Engineer: What is the target?

Analyst: An Fe/B12 periplasmic-binding domain-containing protein from Nitrospirota, possibly just one domain of it.

Engineer: The target sequence is: MTEAMRGRVRTLSSRLEGLQRPRVLYILNSQPLITVGPGSFIHHLIEVAGGDNIATDAHAPYPRINMEDVLRKNPEYILFPVGRFEGIPQDEQDSWKRWTDLSAVRHGRLYQIPSDLLNRPGPRVIDGLELLARTFHPEIFSDRQDAR

Our starting minibinder, of 68 residues, is: SEEEEFDKALKEAKEAISSAKSAKEAEDLFDKHIKEANKKFSDAYYKIIFYYELSDELNKVVNPEFFQ

Structure prediction before any mutation:
Amino acid sequence: MTEAMRGRVRTLSSRLEGLQRPRVLYILNSQPLITVGPGSFIHHLIEVAGGDNIATDAHAPYPRINMEDVLRKNPEYILFPVGRFEGIPQDEQDSWKRWTDLSAVRHGRLYQIPSDLLNRPGPRVIDGLELLARTFHPEIFSDRQDAR
Amino acid sequence: SEEEEFDKALKEAKEAISSAKSAKEAEDLFDKHIKEANKKFSDAYYKIIFYYELSDELNKVVNPEFFQ
């Protein structure tokens, strides 16, 4: 990792210090419902980006969870990876909108995340980390939200 | 058993990637083992877990500073 990349991580960590950590659900599959948990790289990135992964108490890196647990934990952000080897169909993503009691659904915080930024090697991982942080904390990073 | 086949295949793929001598070699091994796993396992659960577990191993090779 280059010095410039380390500087980006330090700057990000500094800006996130002390902020409230919104509850996050990262969806790898709908049926069975599979998410990221402790020991996975993506769980680590969510936590560093200032999110609170609702599966943080799981005992596996890619746990199967049930909808009752999701409803109880009430995520504020729901994330769908999209990429070459992953992504659930758009109609399955849209079906999550029927869960109107979820904070993420009520506030329209359902996002597609380019998975190459999070799970492929290279400097793009820091771009992915910054994307997550801007997603979770838009007020602090709003001047960078317009990346095209 | 299928679980034993999965554990063996995943262990072999992780060992191959961790022994790679370059990022390109690690990426090529990743793609090869994902393709083989998708042919070998029909259960979506095994294919998903294989992909993400192997992605974590690849990142340990290419982005080691994120794993401390």

Where is the site?

Analyst: Mostly on target loops, around L28 to I34, Y62, R84 to E86 and N119 to G122, plus helical residues such as F41. The binder faces it mainly with its third helix. Every structure and outcome here is a computed prediction of the interface, with no laboratory measurement behind it.

Engineer: Binder S55, in helix 3, only grazes target N119. What would you anticipate from S55→Q?

Analyst: Essentially no change in predicted binding. Glutamine rests against target N119 and hydrogen-bonds to its backbone, but contacts with target F85, I34 and I126 disappear, perhaps cancelling the gain. We keep the starting design.

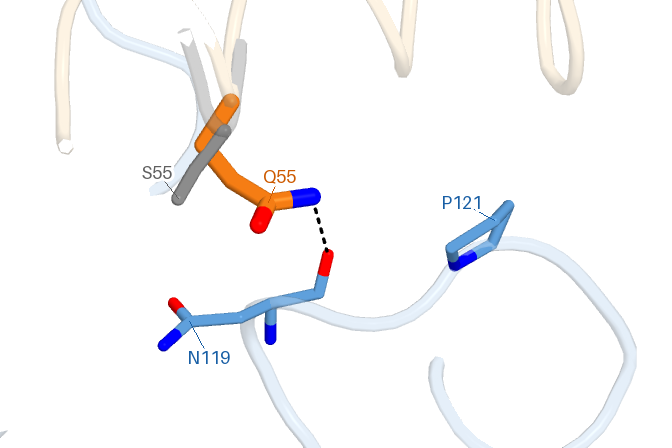
Binder S55→Q beside target N119 and P121, with the old side chain gray, the new one orange and target residues blue. Only one of the repeated predictions is pictured each time, with dashes for its possible hydrogen bonds; some don't hold up in repeat predictions, and the text doesn't count them.

Engineer: Binder F30 has no steady contact, E53 lies against target Y62, and F67 against target F41. With F30→M, E53→D and F67→Y, do we lose affinity?

Analyst: No, predicted affinity holds. Binder D53 and Y67 only brush those partners and M30 finds none, but new contacts with target L28 and N119 may compensate. The starting design stays.

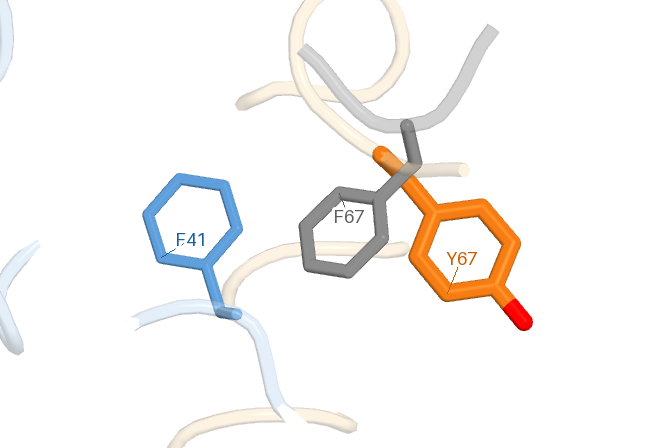
Binder F67→Y beside target F41.

Engineer: Binder I48 meets target N29 and I34, and F67 meets target F41. Binder Y52 touches target L28 and hydrogen-bonds to target E86 and the Y62 backbone. Should I48→L, Y52→F and F67→L be avoided?

Analyst: As a set, yes: predicted binding drops, and no reliable pose emerges. Losing the tyrosine hydroxyl could matter, but no replacement can be singled out.

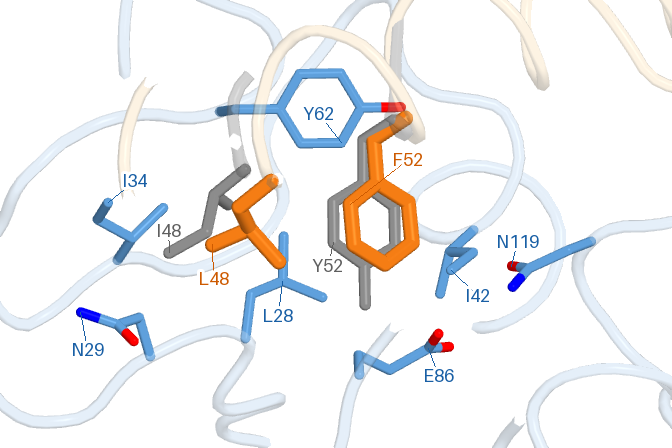
Binder Y52→F and I48→L near target L28, N29, I34, Y62 and E86.

Engineer: Binder N59, in helix 3, touches target F41 and hydrogen-bonds to the target N119 backbone. Is N59→V a gain or a loss?

Analyst: A large predicted gain, making this the best design so far. Valine nestles against target F41, R120 and P121, while binder N63 gains a hydrogen bond to the target G122 backbone. A compact nonpolar group probably suits those rings better than an amide does.

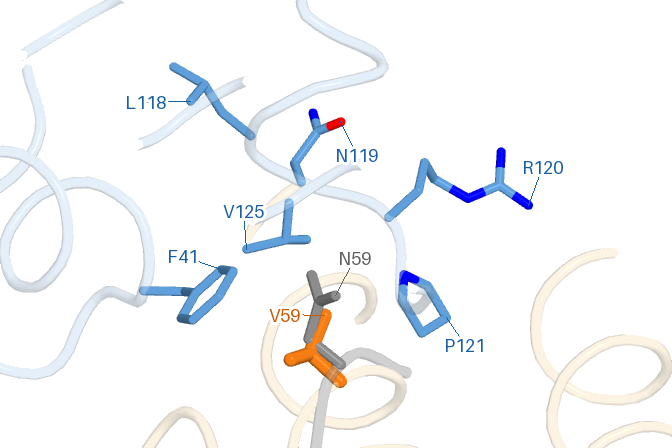
Binder N59→V among target F41, N119, R120 and P121.

Engineer: With binder V59 against target F41, R120 and P121, what would you expect from V59→E?

Analyst: A steep decline in predicted binding, with no dependable pose. Despite the nearby arginine, burying a carboxylate here is probably costly. Valine stays.

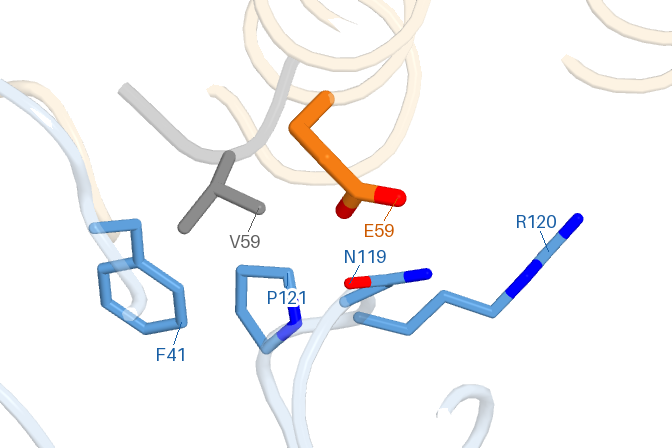
Binder V59→E near target F41, R120 and P121.

Engineer: Binder S55 still just skims target N119. Does S55→Y cost affinity?

Analyst: Yes, predicted affinity falls sharply, and the binder's placement becomes uncertain. There is probably too little room for an aromatic ring.

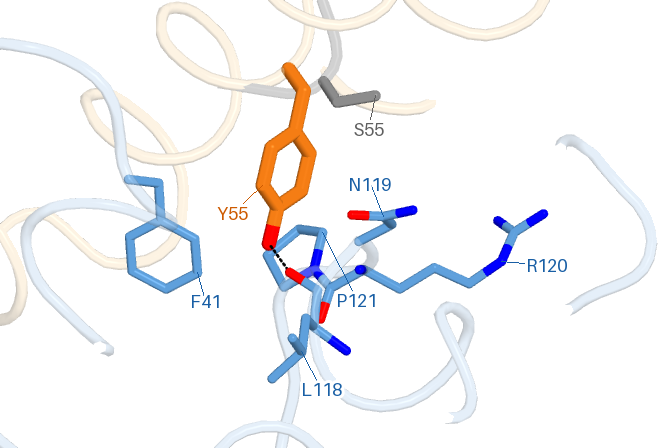
Binder S55→Y near target F41 and L118 to P121.

Engineer: Binder E65, in the tail, touches target M1 and hydrogen-bonds to its backbone. Should we avoid E65→D?

Analyst: Not necessarily; it is predicted to be neutral. Aspartate forms a salt bridge with target R6 instead, apparently an even trade. We keep E65.

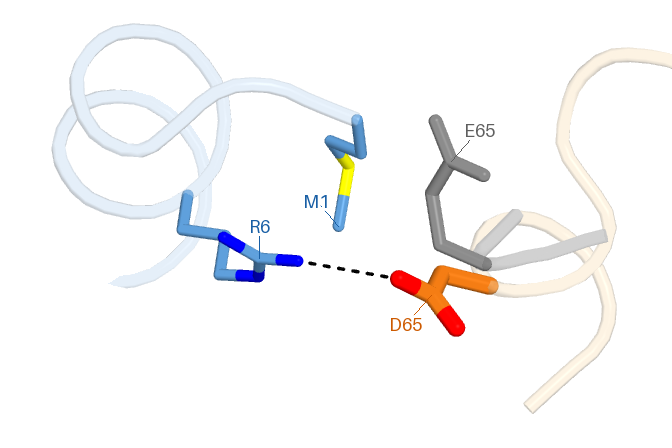
Binder E65→D with target M1 and R6.

Engineer: Binder Y51 hydrogen-bonds to target E86, E53 rests on target Y62, and S55 grazes target N119. Do Y51→F, E53→M and S55→Q add up to a gain or a loss?

Analyst: A large predicted loss. Binder F51 meets target F85, M53 stays on target Y62, and Q55 hydrogen-bonds to target N119. However, binder V59 leaves target P121 and the bond to target G122 goes, suggesting a shifted helix. This variant alone cannot assign blame.

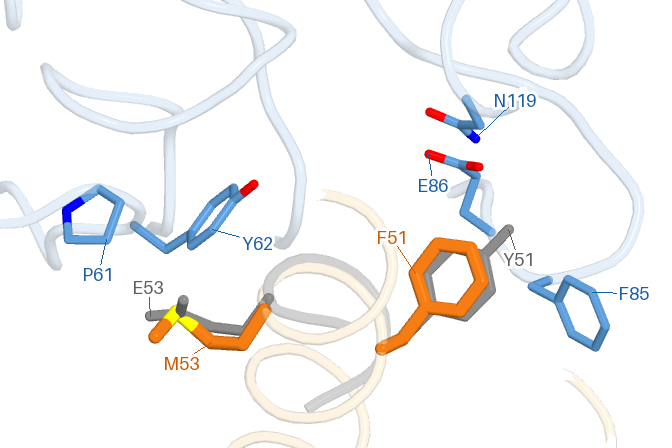
Binder Y51→F and E53→M near target Y62, F85, E86 and N119.

Engineer: What would you anticipate from S55→Q alone, replacing that light touch on target N119 in the best design so far?

Analyst: A large predicted decline. Glutamine again bonds to the target N119 backbone, but binder N63 loses target G122 and binder Y52 no longer packs against target E86. The starting design tolerates this replacement, so V59 may seat the helix in a way that leaves less room. Glutamine could also account for the previous loss.

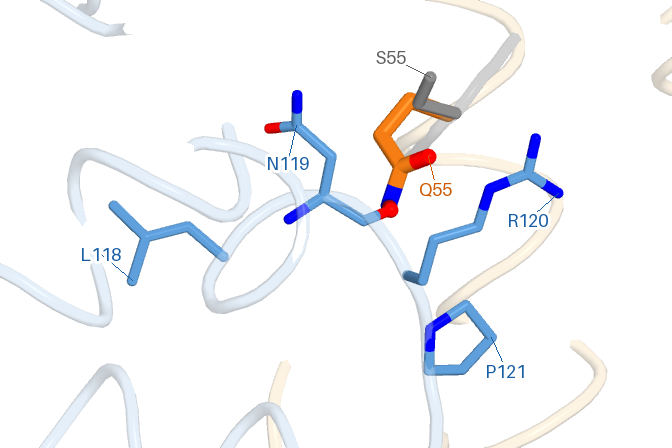
Binder S55→Q beside target L118 to P121.

Engineer: Binder S19 and I34 have no steady contacts, while binder I48 touches target L28, N29 and I34. With S19→N, I34→V and I48→V, do we lose affinity?

Analyst: No, predicted affinity rises, and all three carry forward. Binder V48 keeps the same partners, V34 reaches target F85, and N19 stays clear. Binder E27 meets target P121, F30 meets target R120, and D31 forms a salt bridge with that arginine, though the target G122 bond goes. The smaller valines may let helix 2 settle closer, but their effects aren't separated.

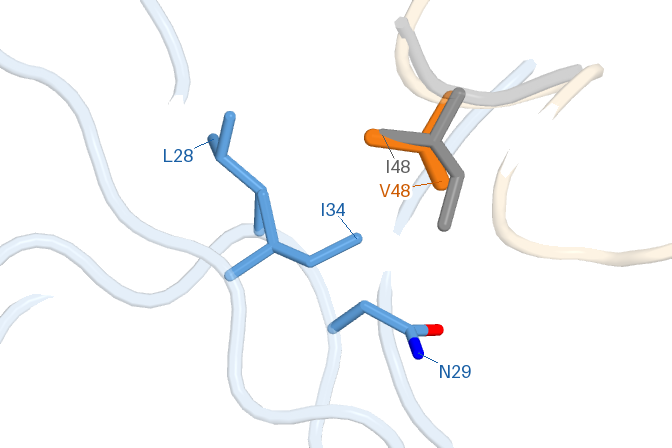
Binder I48→V against target L28, N29 and I34.

Engineer: Binder A44 brushes target N29, and E53 touches target Y62. Binder Y51 lies against target F85, E86 and N119, hydrogen-bonding to the last. Should A44→S, Y51→F and E53→M be avoided?

Analyst: No, they greatly boost predicted binding, giving a new best design so far. Binder F51 and M53 keep the same neighbors, and S44 skims target N29 and Q31. Binder S55 now hydrogen-bonds to target N119, V59 regains target R120, and the target G122 bond returns. Less polar side chains plausibly suit target F85 and Y62, though the credit belongs to the set. The earlier variant with F51 and M53 also carries Q55, which may mask a benefit.

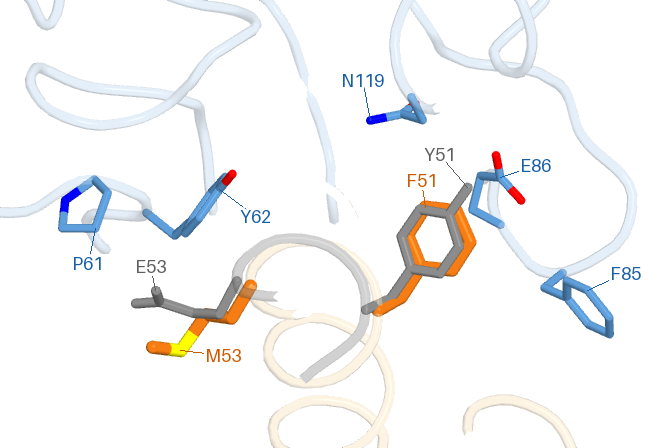
Binder Y51→F and E53→M near target Y62, F85, E86 and N119.

Engineer: Binder E27 contacts target R120 and P121, F30 contacts target R120, and S44 skims target N29 and Q31. Gain or loss for E27→D, F30→P and S44→M?

Analyst: A heavy predicted loss, with no convincing pose. Proline inside helix 2 is a natural suspect because it disrupts backbone hydrogen bonding, but it isn't tested alone.

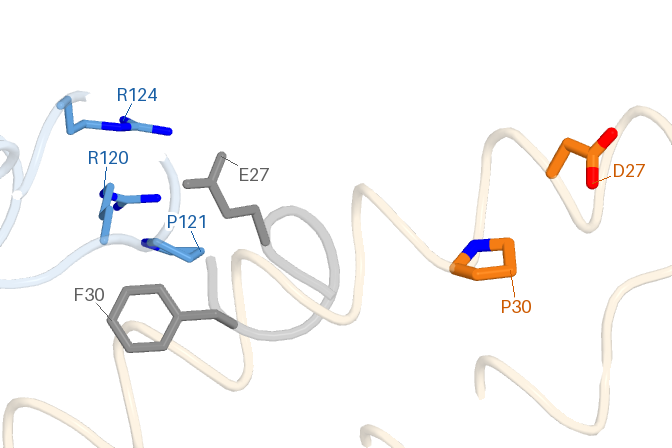
Binder E27→D and F30→P near target R120, P121 and R124, with the variant laid onto the earlier design's pose.

Engineer: Binder D31 pairs with target R120, Y45 touches target I34, and Y52 sits among target L28, I42, Y62, E86 and N119. What would you expect from D31→W, Y45→A and Y52→M?

Analyst: A severe predicted decline, and the pose is no longer reliable. Removing the salt-bridging acid along with both aromatic rings probably strips away too much support.

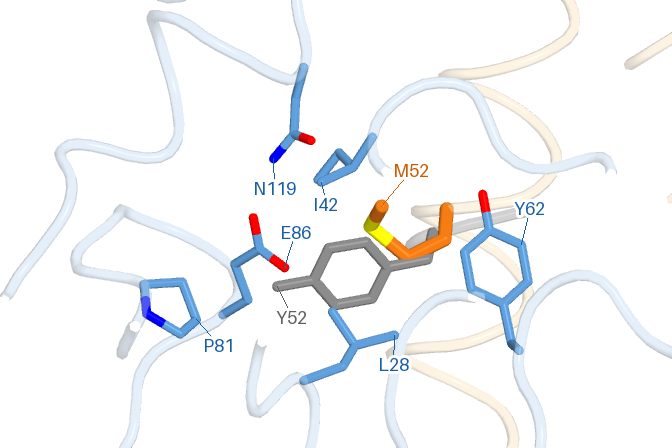
Binder Y52→M among target L28, I42, Y62, P81, E86 and N119.

Engineer: Binder E27 touches target R120 and P121, F51 touches target F85, E86 and N119, and V62 touches target P121. Do E27→K, F51→K and V62→I cost affinity?

Analyst: Yes, a great deal, by prediction. Binder I62 holds target P121, but K27 hardly reaches it. Binder K51 bonds to the target F85 backbone while leaving E86 and N119. Lysine may cover that patch poorly, and K27 may be repelled by target R120.

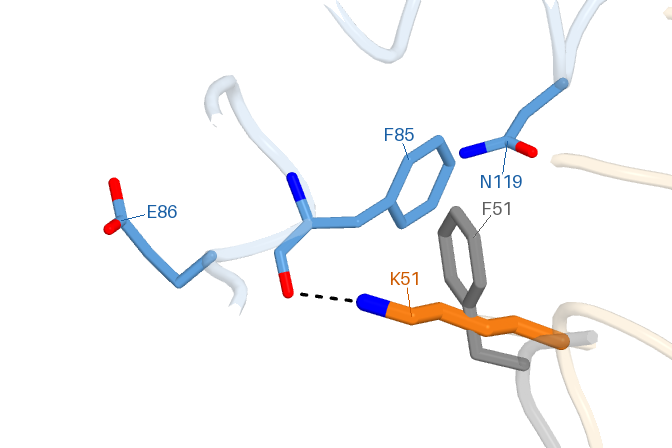
Binder F51→K beside target F85, E86 and N119.

Engineer: Binder F51 and V62 have those same contacts, and S55 hydrogen-bonds to target N119. Should we avoid F51→Y, S55→R and V62→I?

Analyst: Together, yes: predicted binding plunges. Binder Y51 bonds to target E86 and N119, R55 bonds to target L118 and N119, and I62 stays on target P121. Yet binder F30 and V59 lose target R120, and the target G122 bond goes. Bulk at binder position 55 may again displace the helix.

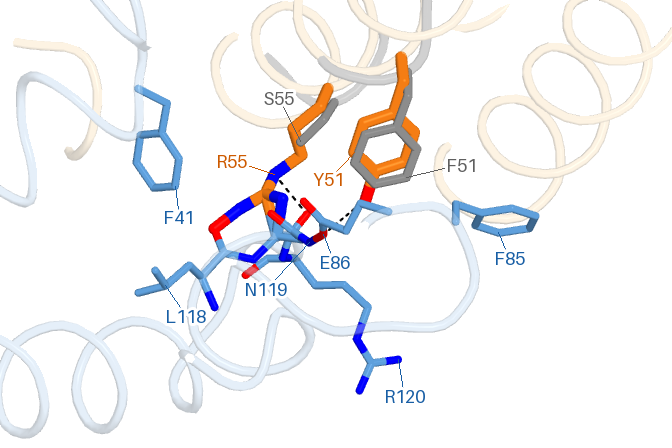
Binder F51→Y and S55→R near target F41, F85, E86 and L118 to R120.

Engineer: Binder E27 lies on target R120 and P121, Y45 on target I34, and L58 on target P121. Are E27→H, Y45→K and L58→K a gain or a loss?

Analyst: A large predicted loss. Binder H27 makes only glancing contact, and K45 moves to target P32, close to the like charge of target R64. Binder K58 adds a bond to the target N119 backbone, but the salt bridge to target R120 breaks. Extra positive charge probably suits these arginines poorly.

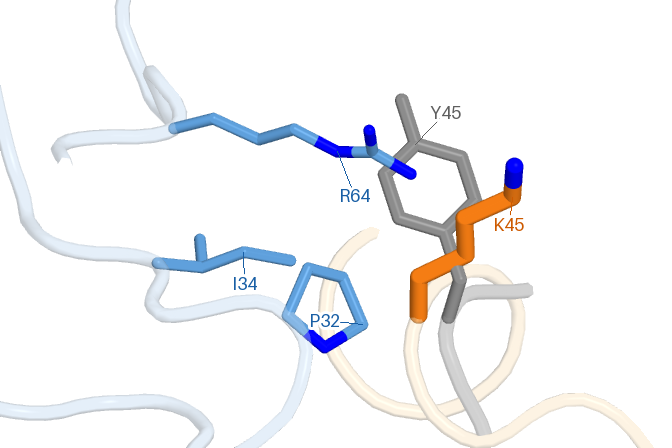
Binder Y45→K near target P32, I34 and R64.

Engineer: Binder D56, in helix 3, hydrogen-bonds to the target F41 backbone and to target Y62, which it also rests against. What do you anticipate from D56→S?

Analyst: A large decline in predicted binding. Serine keeps only the bond to target Y62. As the sole replacement, it suggests that the carboxylate's reach to the target F41 backbone is an important anchor.

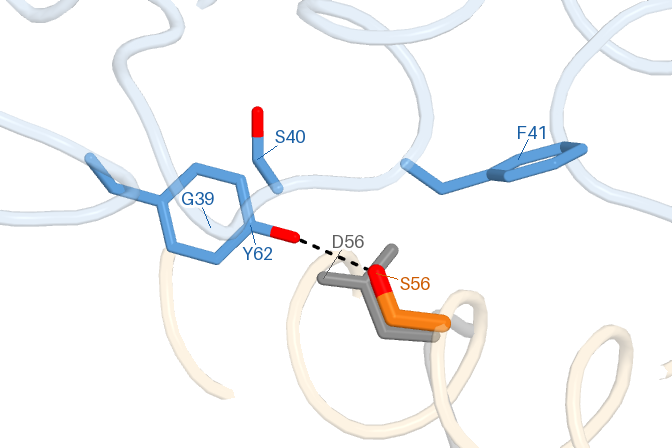
Binder D56→S beside target G39, S40, F41 and Y62.

Engineer: Binder E27 meets target R120 and P121, F30 meets target R120, and N38 grazes target F85. With E27→K, F30→L and N38→T, do we lose affinity?

Analyst: Yes, predicted affinity falls steeply. Binder K27 and T38 find no steady partners, L30 scarcely reaches target R120, and V59 loses it. That arginine seems to prefer acidic and aromatic neighbors.

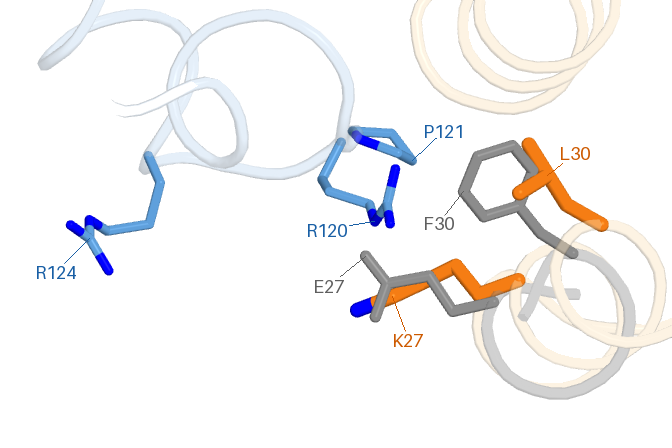
Binder E27→K and F30→L near target R120, P121 and R124.

Engineer: Binder A13 has no steady contact, S55 bonds to target N119, and V62 touches target P121. Should A13→G, S55→Q and V62→I be avoided?

Analyst: As a group, yes: predicted binding drops greatly. Binder Q55 still bonds to target N119 and I62 still meets target P121, but V59 loses target R120. Crowding by glutamine fits the earlier variants, and G13, which contacts nothing steadily, may weaken helix 1.

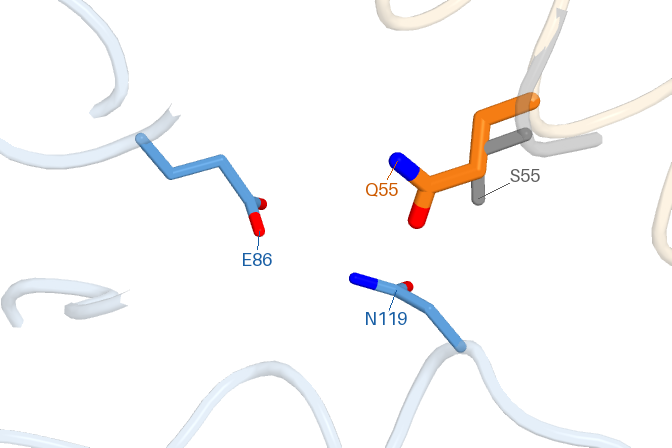
Binder S55→Q beside target E86 and N119.

Engineer: Which design is best overall?

Analyst: The one carrying S19→N, I34→V, A44→S, I48→V, Y51→F, E53→M and N59→V. It is predicted to bind far better than the start, with a confidently modelled interface.

Its sequence is: SEEEEFDKALKEAKEAISNAKSAKEAEDLFDKHVKEANKKFSDSYYKVIFFYMLSDELVKVVNPEFFQ

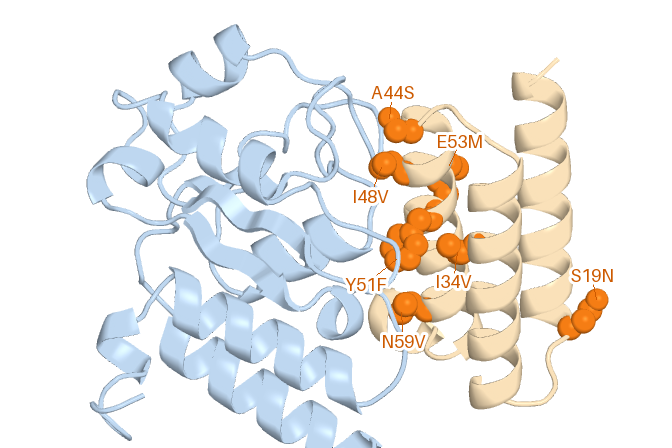
The final complex, with the target pale blue, the binder pale orange and side chains that differ from the start as orange spheres.

Engineer: What does this target want from a binder?

Analyst: The predictions favor a closely fitted helix 3, with valine at binder position 59 against target F41, R120 and P121, aspartate at 56 reaching the target F41 backbone, and a small serine at 55 beside target N119. Single replacements support each of these.

On evidence from grouped replacements, they also favor binder Y52 among target L28, I42 and Y62, binder F51 on target F85, binder M53 on target Y62, and valines at binder positions 34 and 48. Acidic E27 and D31 and aromatic F30 on the binder appear to suit target R120.

They disfavor bulk at binder position 55 once V59 is present, a carboxylate at 59 and, less certainly, proline in helix 2 or positive charge near the target's arginines. An added hydrogen bond is no guarantee of better predicted binding when the surrounding fit suffers.